# Side-chain replacements in a nanobody against a Fusarium antifungal protein

The starting design is a 121-residue nanobody that meets its target, an antifungal protein from Fusarium, with all three complementarity-determining regions (CDRs). All structures and binding outcomes here are computed, and none has been tested by experiment.

Target sequence: MHFAAVLTAATALAMGASADANADASPEPHSKPGPYESVISARIWGSRDCGGHGNALNYGELTLRGIDNNECHKFEHKIKSVHQYSHADHCKLVLYHDDRCKHGKHIKDGQCRETLRRFRSYRVECK

Starting design: DVQLVESGGGLVQAGGSLRLSCAASGFFNSNYRGYWGRQAPGKGREWVSFMSGSGKHAAYASSVKGRFTISRDNAKNTLYLQMNNLKPEDTALYYCAKQYIIGWEGGEASWGQGTQVTVSS

Here is the predicted structure of the unmutated complex.
């Protein structure tokens, strides 16, 4: 398994390396994460308590990157809890019960956000 | 069973254009980021372009900005790379990848076998 992008993302984030425009570039390149930079890390679960017991429904780690900014994504599984580990500055993960990212609540590091229904969509918002 | 098949490579004169395609046999929806990478003879693999799951955002290596354009059609499970104003240094094996946003070690990528692009001077 070879993911050269991890090394490339690190070099792409070196100071001064952002002189070239990219698809996510803005007039303020140093205040926004690079497109490859990890901005959210969370674990998603098909059970409510973020693996507190009966954790057979661990669906893995949700890793969002700068290029995912403001894109609505649908969960492919019935997700009932999310445990966020980290976030980049000025970025937040929002979870939604609908599949169109209309009405949601953000989540904080260390928080297990859970629901009796299901989360249907998610979005990272970086300002 | 991830199958990614690149096509559209070939021999082209400097200044010419090629359009690469990457057909995915499995899901290629908004939960999958798209990548193009290349490997020149005797060199390590380098990324060329990176695209968000919806296709709304794209990023490029500085060496190809302004000349290459990544695009995707999620309904056709296909990723594209339009390459214009090709130079001899663009000669490489070009390969696509998809990366599921949800993984076990910060995301996993699946790569195709590649399509050769050779640019003559």
């Amino acid at each position: 398994m070879h993911f050269a992008a991890v090394l490339t993302a690190a070099t792409a984030l070196a100071m001064g390396a952002s002189a070239d425009a990219n698809a996510d570039a803005s007039p303020e390149p140093h205040s926004k994460p690079g497109p490859y930079e990890s901005v959210i890390s969370a674990r998603i679960w098909g059970s409510r308590d973020c693996g507190g017991h009966g954790n057979a429904l661990n669906y893995g780690e949700l890793t969002l990157r700068g290029i995912d900014n403001n894109e609505c994504h649908k969960f492919e599984h019935k997700i009932k809890s999310v445990h966020q580990y980290s976030h980049a500055d000025h970025c937040k993960l929002v979870l939604y019960h609908d599949d169109r990212c209309k009405h949601g609540k953000h989540i904080k590091d260390g928080q297990c956000r859970e629901t009796l229904r299901r989360f249907r969509s998610y979005r990272v918002e970086c300002k | 069973d991830v199958q990614l098949v690149e096509s559209g490579g070939g021999l082209v004169q400097a200044g010419g254009s090629l359009r690469l395609s990457c057909a995915a046999s499995g899901f290629f929806n908004s939960n999958y980021r798209g990548y193009w990478g290349r490997q020149a003879p005797g060199k390590g693999r380098e990324w060329v372009s990176f695209m968000s799951g919806s296709g709304k955002h794209a990023a490029y290596a500085s060496s190809v900005k302004g000349r290459f354009t990544i695009s995707r059609d999620n309904a056709k499970n296909t990723l594209y790379l339009q390459m214009n104003n090709l130079k001899p240094e663009d000669t490489a094996l070009y390969y696509c990848a998809k990366q599921y946003i949800i993984g076990w070690e910060g995301g996993e990528a699946s790569w195709g076998q590649g399509t050769q692009v050779t640019v003559s001077s």

Residues are numbered sequentially along each chain, without an antibody numbering scheme. In CDR3, I101 and G103 pair backbone to backbone with target strand residues T63 and E61, while I102 rests against target I44, G60 and L62. CDR2 covers target P35, Y36 and I67 and hydrogen-bonds to target E71 through S52 and S54. In CDR1, R33 forms a salt bridge with target D68 and a hydrogen bond to the backbone of target T63, while lying close to the like charge of target R65.

## S30L/F50Y

The S30L/F50Y variant shows greatly reduced predicted binding. In the starting design, the backbone of S30 bonds to target H73, and F50 lies against target P35, Y36 and I67. Both replacements add bulk, but the variant cannot be placed reliably, and neither can be blamed alone. Both are dropped.

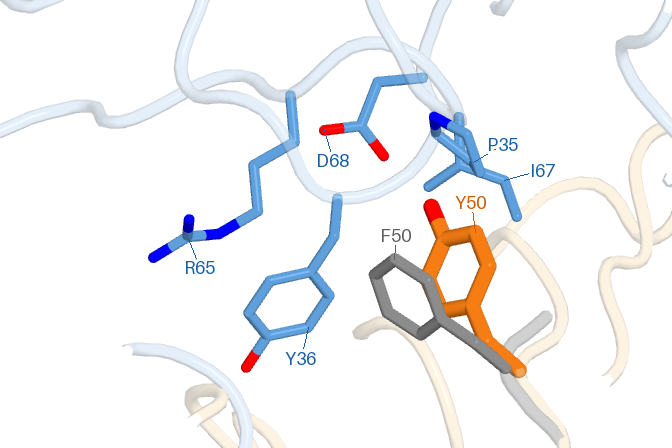
F50Y overlaid on the earlier pose near target P35, Y36, R65, I67 and D68, with the old side chain gray, the new one orange and target residues blue. These views use one predicted model apiece and draw its polar contacts as dashes; the discussion ignores those that don't recur across predictions.

## R33K

If R33K is made, binding is predicted to be much poorer, and no dependable pose emerges. Lysine keeps the charge but lacks the broad guanidinium group of arginine, which may be needed to engage target D68 and the T63 backbone together. R33 stays.

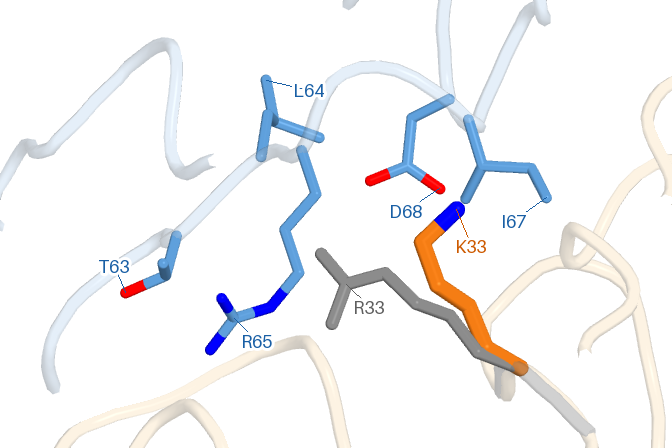
R33K overlaid on the earlier pose, beside target T63, R65 and D68.

## H57F

The H57F variant's predicted grip is looser than that of the starting design, which remains the best so far. In CDR2, H57 lies against target I67 and E71. Phenylalanine offers a ring without polar atoms, perhaps a poor match for this partly polar site, although the new pose is too uncertain to tell.

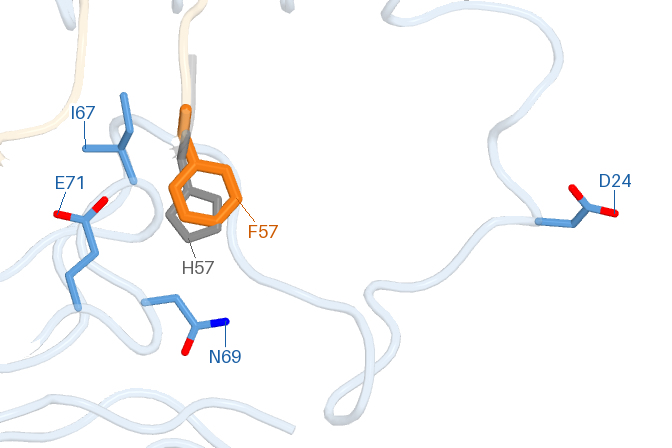
H57F near target I67, N69 and E71.

## H57N/Q99E

The H57N/Q99E variant shows greatly improved predicted binding and becomes the best design so far. N57 keeps the contact with target I67 and adds hydrogen bonds to the backbone of target I67 and N69. In CDR3, where Q99 only grazes target R65, E99 forms a salt bridge with it. The pose shifts, and binder N31 loses its bond to target Y122. Either replacement could contribute, and this comparison cannot separate them.

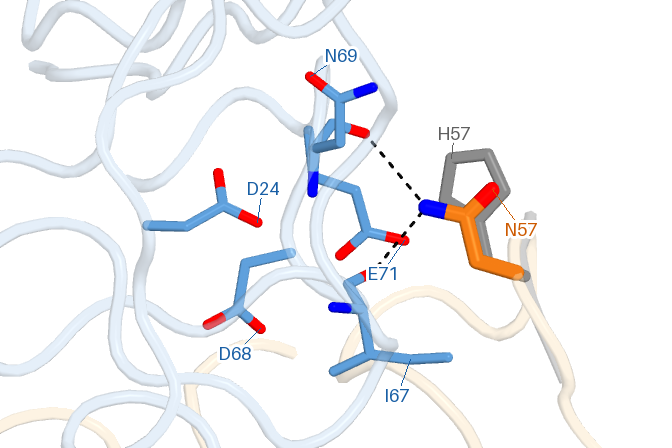
H57N beside target I67, D68, N69 and E71.

## R33Y with N57 and E99 in place

If R33Y is made, binding is expected to be poorer, so arginine is kept. Tyrosine still bonds to the target T63 backbone and removes the like charge beside target R65, but the salt bridge to target D68 becomes a neutral hydrogen bond. In the shifted pose, binder Y35 gains a bond to target R65 and N57 loses its bond to target N69. The salt bridge appears to be worth more than relief from repulsion.

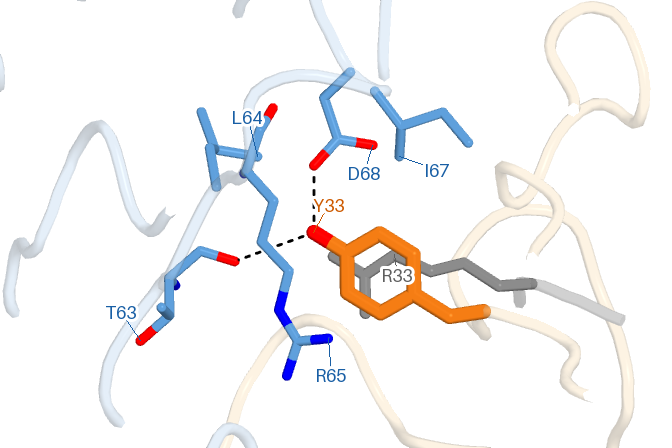
R33Y among target T63, R65, I67 and D68.

## E99K

The E99K variant's modelled grip is far looser, with no trustworthy placement on the target. Reversing the charge removes the salt bridge and would set a positive side chain against target R65, the likely cause of the loss. E99 is retained.

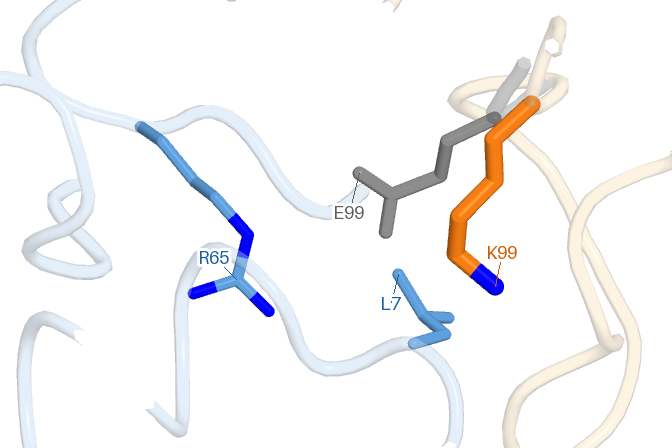
E99K with target L7 and R65.

## F50S/E105P

The F50S/E105P variant shows essentially unchanged predicted binding and is not carried forward. Serine gives up the ring's contacts with target P35 and Y36 and only brushes I67. In CDR3, proline loses the marginal contact of E105 with target E61. Unless the replacements offset each other, F50 contributes less than its contacts suggest.

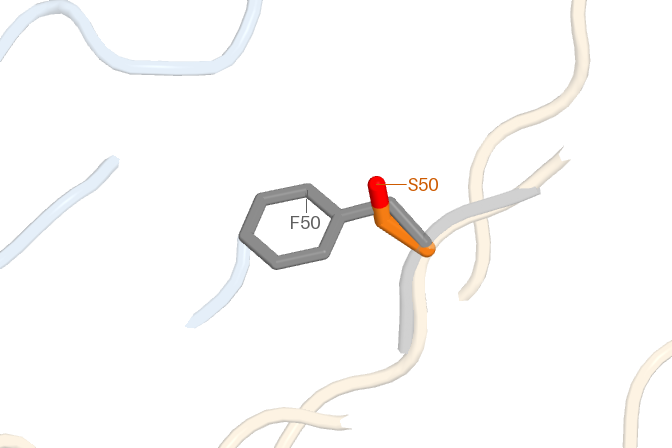
F50S, with the old binder laid onto the new pose and no target residue near enough to draw.

## N57V

If N57V is made, binding is predicted to be much poorer, and N57 stays. Valine still touches target I67, but its side chain cannot bond to the backbone of target I67 and N69. The pose shifts, bringing binder F50 against target R65. Together with H57F, this suggests that position 57 needs polar groups as well as surface contact.

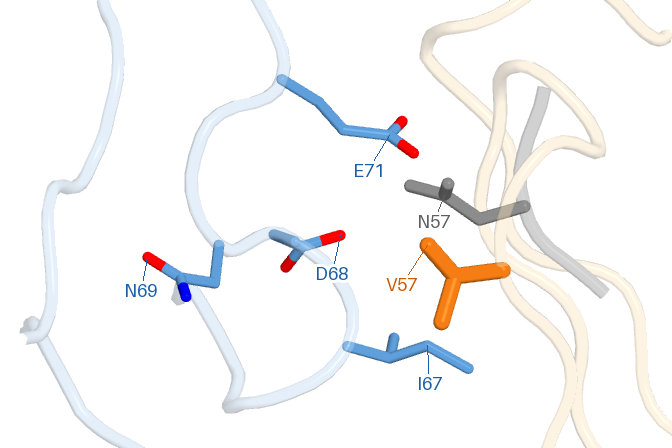
N57V near target I67, D68, N69 and E71.

## S54L

The S54L variant's predicted grip is tighter, making it the best design so far. Leucine surrenders the serine hydroxyl's bond to target E71 but keeps the backbone bond and still lies against that residue. As the pose shifts, the binder's G55 backbone also bonds to target E71, K56 bonds to the target N70 backbone, and N31 meets target E76. The gain may come from better seating of the whole CDR2 loop.

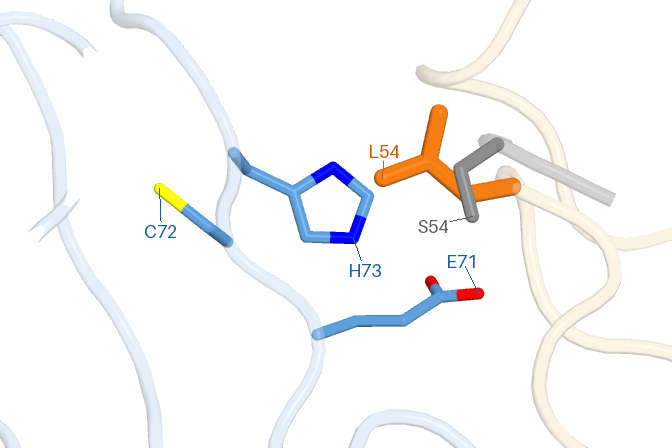
S54L beside target E71, C72 and H73.

## S52R with L54 in place

The S52R variant shows sharply reduced predicted binding and is set aside. The small S52 fits against target I67 while bonding to target E71. Arginine might seem a natural partner for that glutamate, but is probably too long for the space. No reliable pose is available to confirm this.

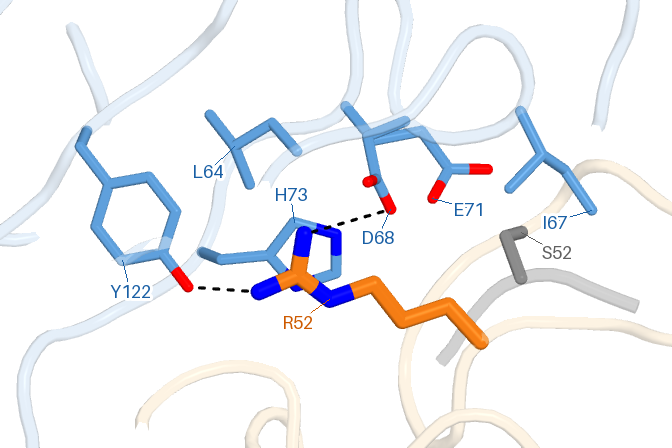
S52R among target I67, D68, E71 and H73.

## R33Y with L54 in place

If R33Y is made in this background, binding is expected to be far poorer, and R33 again stays. Tyrosine bonds to target D68 and the backbone of target T63 and R65, but makes no salt bridge. The binder's G53 and G55 also lose their backbone bonds to target E71, and I101 leaves target H73. These wider losses may explain the larger penalty here.

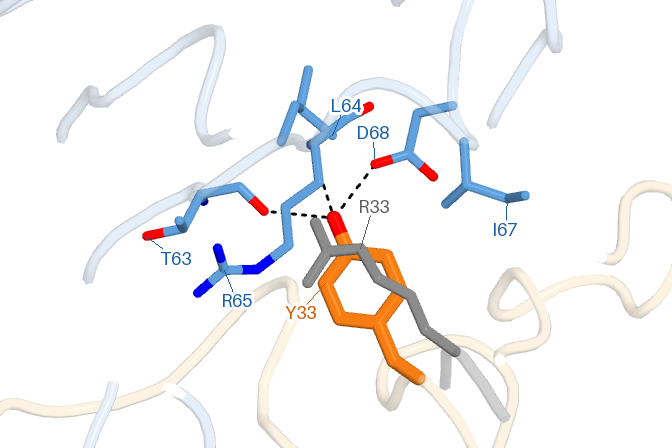
R33Y beside target T63, R65, I67 and D68.

## W104P

The W104P variant's computed grip is tighter, and it becomes the best design so far. Tryptophan rests on target G60, whereas proline only skims target R43 and G60. Elsewhere, binder R33, L54 and I102 gain contact with target D68, H73 and F75, respectively, while N31 and Y100 lose their bonds to target E76. The contacts of proline itself do not explain the gain; it may restrict CDR3 to a favorable shape.

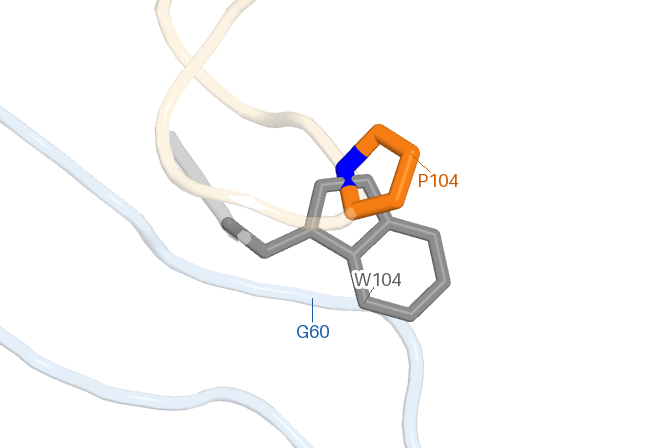
W104P near target G60, with the old binder laid onto the new pose.

## S52N

The S52N variant shows greatly reduced predicted binding, so serine is kept. Asparagine maintains contact with target I67 but loses the hydrogen bond to target E71, and the backbone bonds from binder G53, L54 and K56 to that glutamate go too. Even a modest enlargement seems to displace the loop from E71.

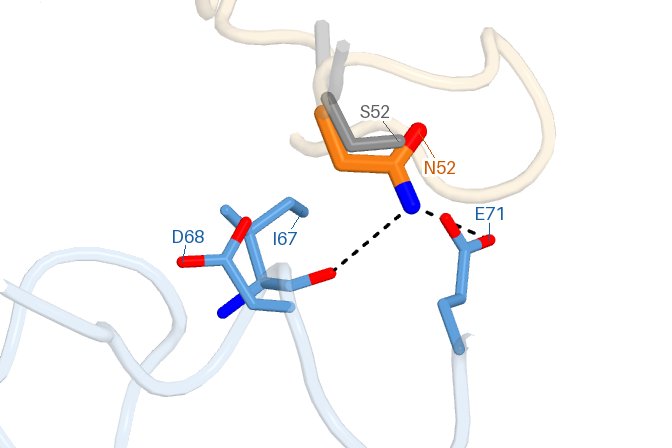
S52N with target I67, D68 and E71.

## S52H/G55R

If S52H/G55R is made, binding is predicted to be much poorer, and neither replacement is kept. In a shifted pose, H52 bonds to target D68 and H73 instead of E71. R55 trades the backbone bond of glycine to target E71 for a salt bridge, and also bonds to the target C72 backbone. Binder G53 and L54 lose their backbone bonds to target E71. The pattern resembles S52N, although the effect of G55R alone is unknown.

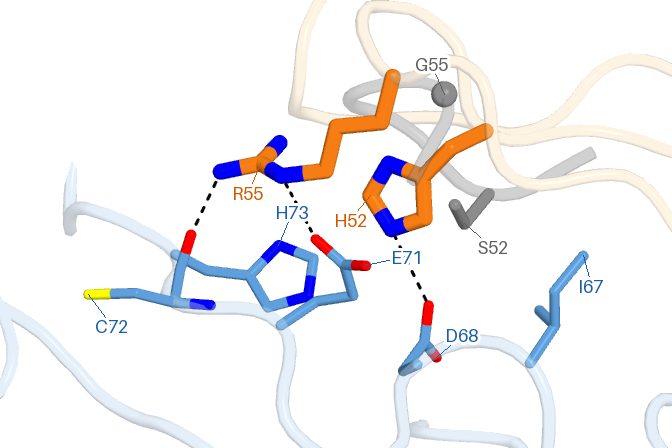
S52H/G55R beside target D68, E71, C72 and H73.

## S52R with P104 in place

The S52R variant's predicted grip is far looser in this background too, and S52 stays. Arginine makes a salt bridge with target D68 and bonds to target H73 and Y122, while binder S30 and N31 gain bonds to target E76. Yet the pose shifts, and target E71 loses its bonds from binder positions 52, 53 and 54. The new polar contacts apparently cannot make up for that network.

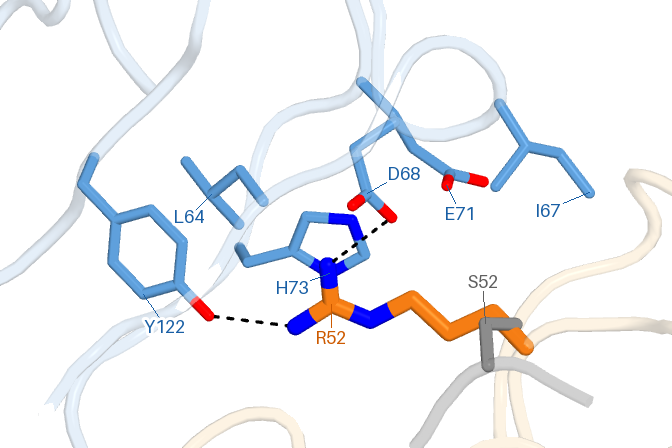
S52R near target D68, E71, H73 and Y122.

## E108Y

The E108Y variant shows about the same predicted binding and is not adopted. Neither glutamate nor tyrosine makes lasting contact with the target from this CDR3 position, which is consistent with the indifference to charge and size.

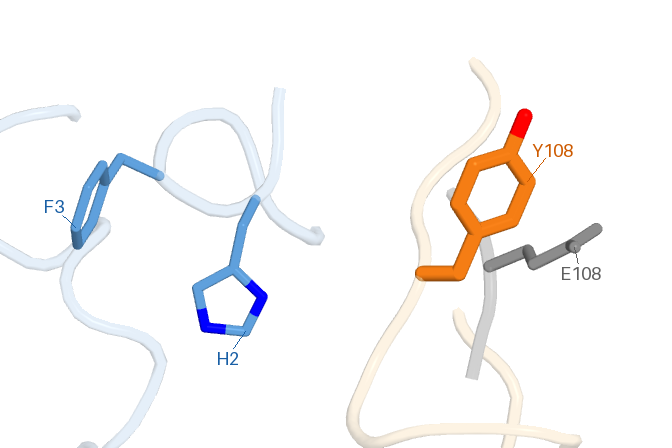
E108Y with target H2 and F3.

## F50N

If F50N is made, binding is expected to be comparable, and F50 is left in place. Asparagine keeps contact with target I67 but gives up target P35, Y36 and R65. This single replacement supports the earlier suggestion that the aromatic ring is dispensable.

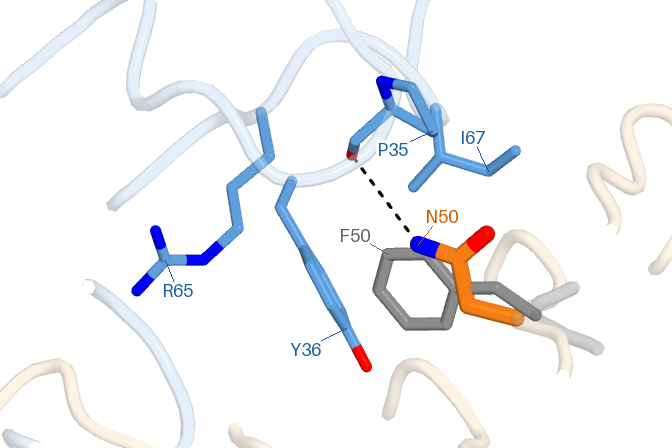
F50N near target P35, Y36, R65 and I67.

## A109P

The A109P variant's modelled grip is tighter, making it the best design so far. Alanine has only a glancing contact with target V6, whereas proline lies against target Y36. The pose shifts, framework W47 meets target M15, and the backbones of binder G106 and G107 bond to target E61 and T63, respectively. Proline often sits well on aromatic rings and may also steady this glycine-rich stretch of CDR3.

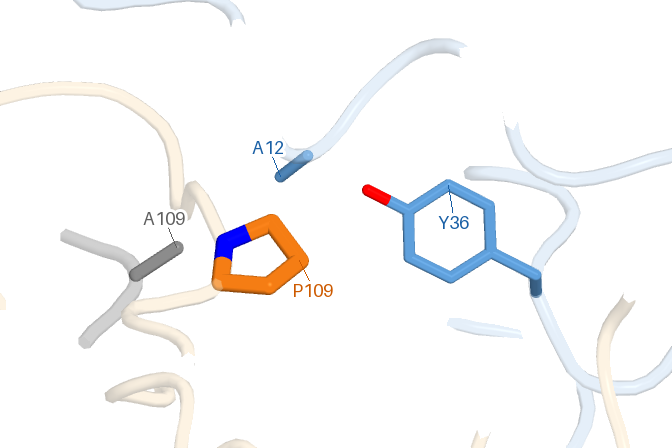
A109P near target A12 and Y36, with the old binder laid onto the new pose.

## S54L/H57N/Q99E/W104P/A109P

The best design overall carries these five replacements. Its interface is modelled with confidence, and its predicted binding is far better than that of the starting design.

Final design: DVQLVESGGGLVQAGGSLRLSCAASGFFNSNYRGYWGRQAPGKGREWVSFMSGLGKNAAYASSVKGRFTISRDNAKNTLYLQMNNLKPEDTALYYCAKEYIIGPEGGEPSWGQGTQVTVSS

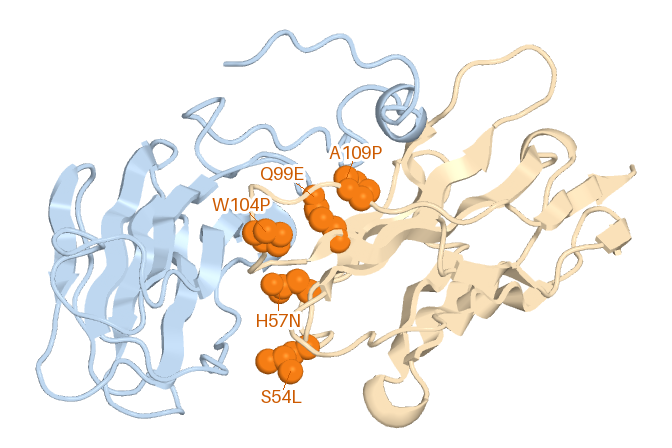
The whole final complex, with the target pale blue, the binder pale orange and side chains that differ from the start as orange spheres.

The predictions favor a binder whose CDR2 surrounds target E71 with hydrogen bonds, from the small hydroxyl side chain of S52 and the backbone of positions 53 to 56. Leucine suits position 54, and asparagine at 57 reaches the backbone of target I67 and N69. They also favor complementary charges nearby, with arginine at 33 facing target D68 and glutamate at 99 facing target R65.

In the favored models, CDR3 pairs its backbone with target E61 and T63 and sets the hydrophobic I102 against target I44, L62, F75 and Y122. Framework R45, W47 and W111 gather around target M15, although neither these positions nor I102 are varied here. Proline is preferred at binder positions 104 and 109, while asparagine at 50 or tyrosine at 108 makes little difference.

The predictions disfavor larger side chains at binder position 52, lysine or tyrosine at 33, nonpolar residues at 57 and a positive charge at 99. Against this target, they favor preserving the backbone bonds around E71 over gaining side-chain contacts at their expense.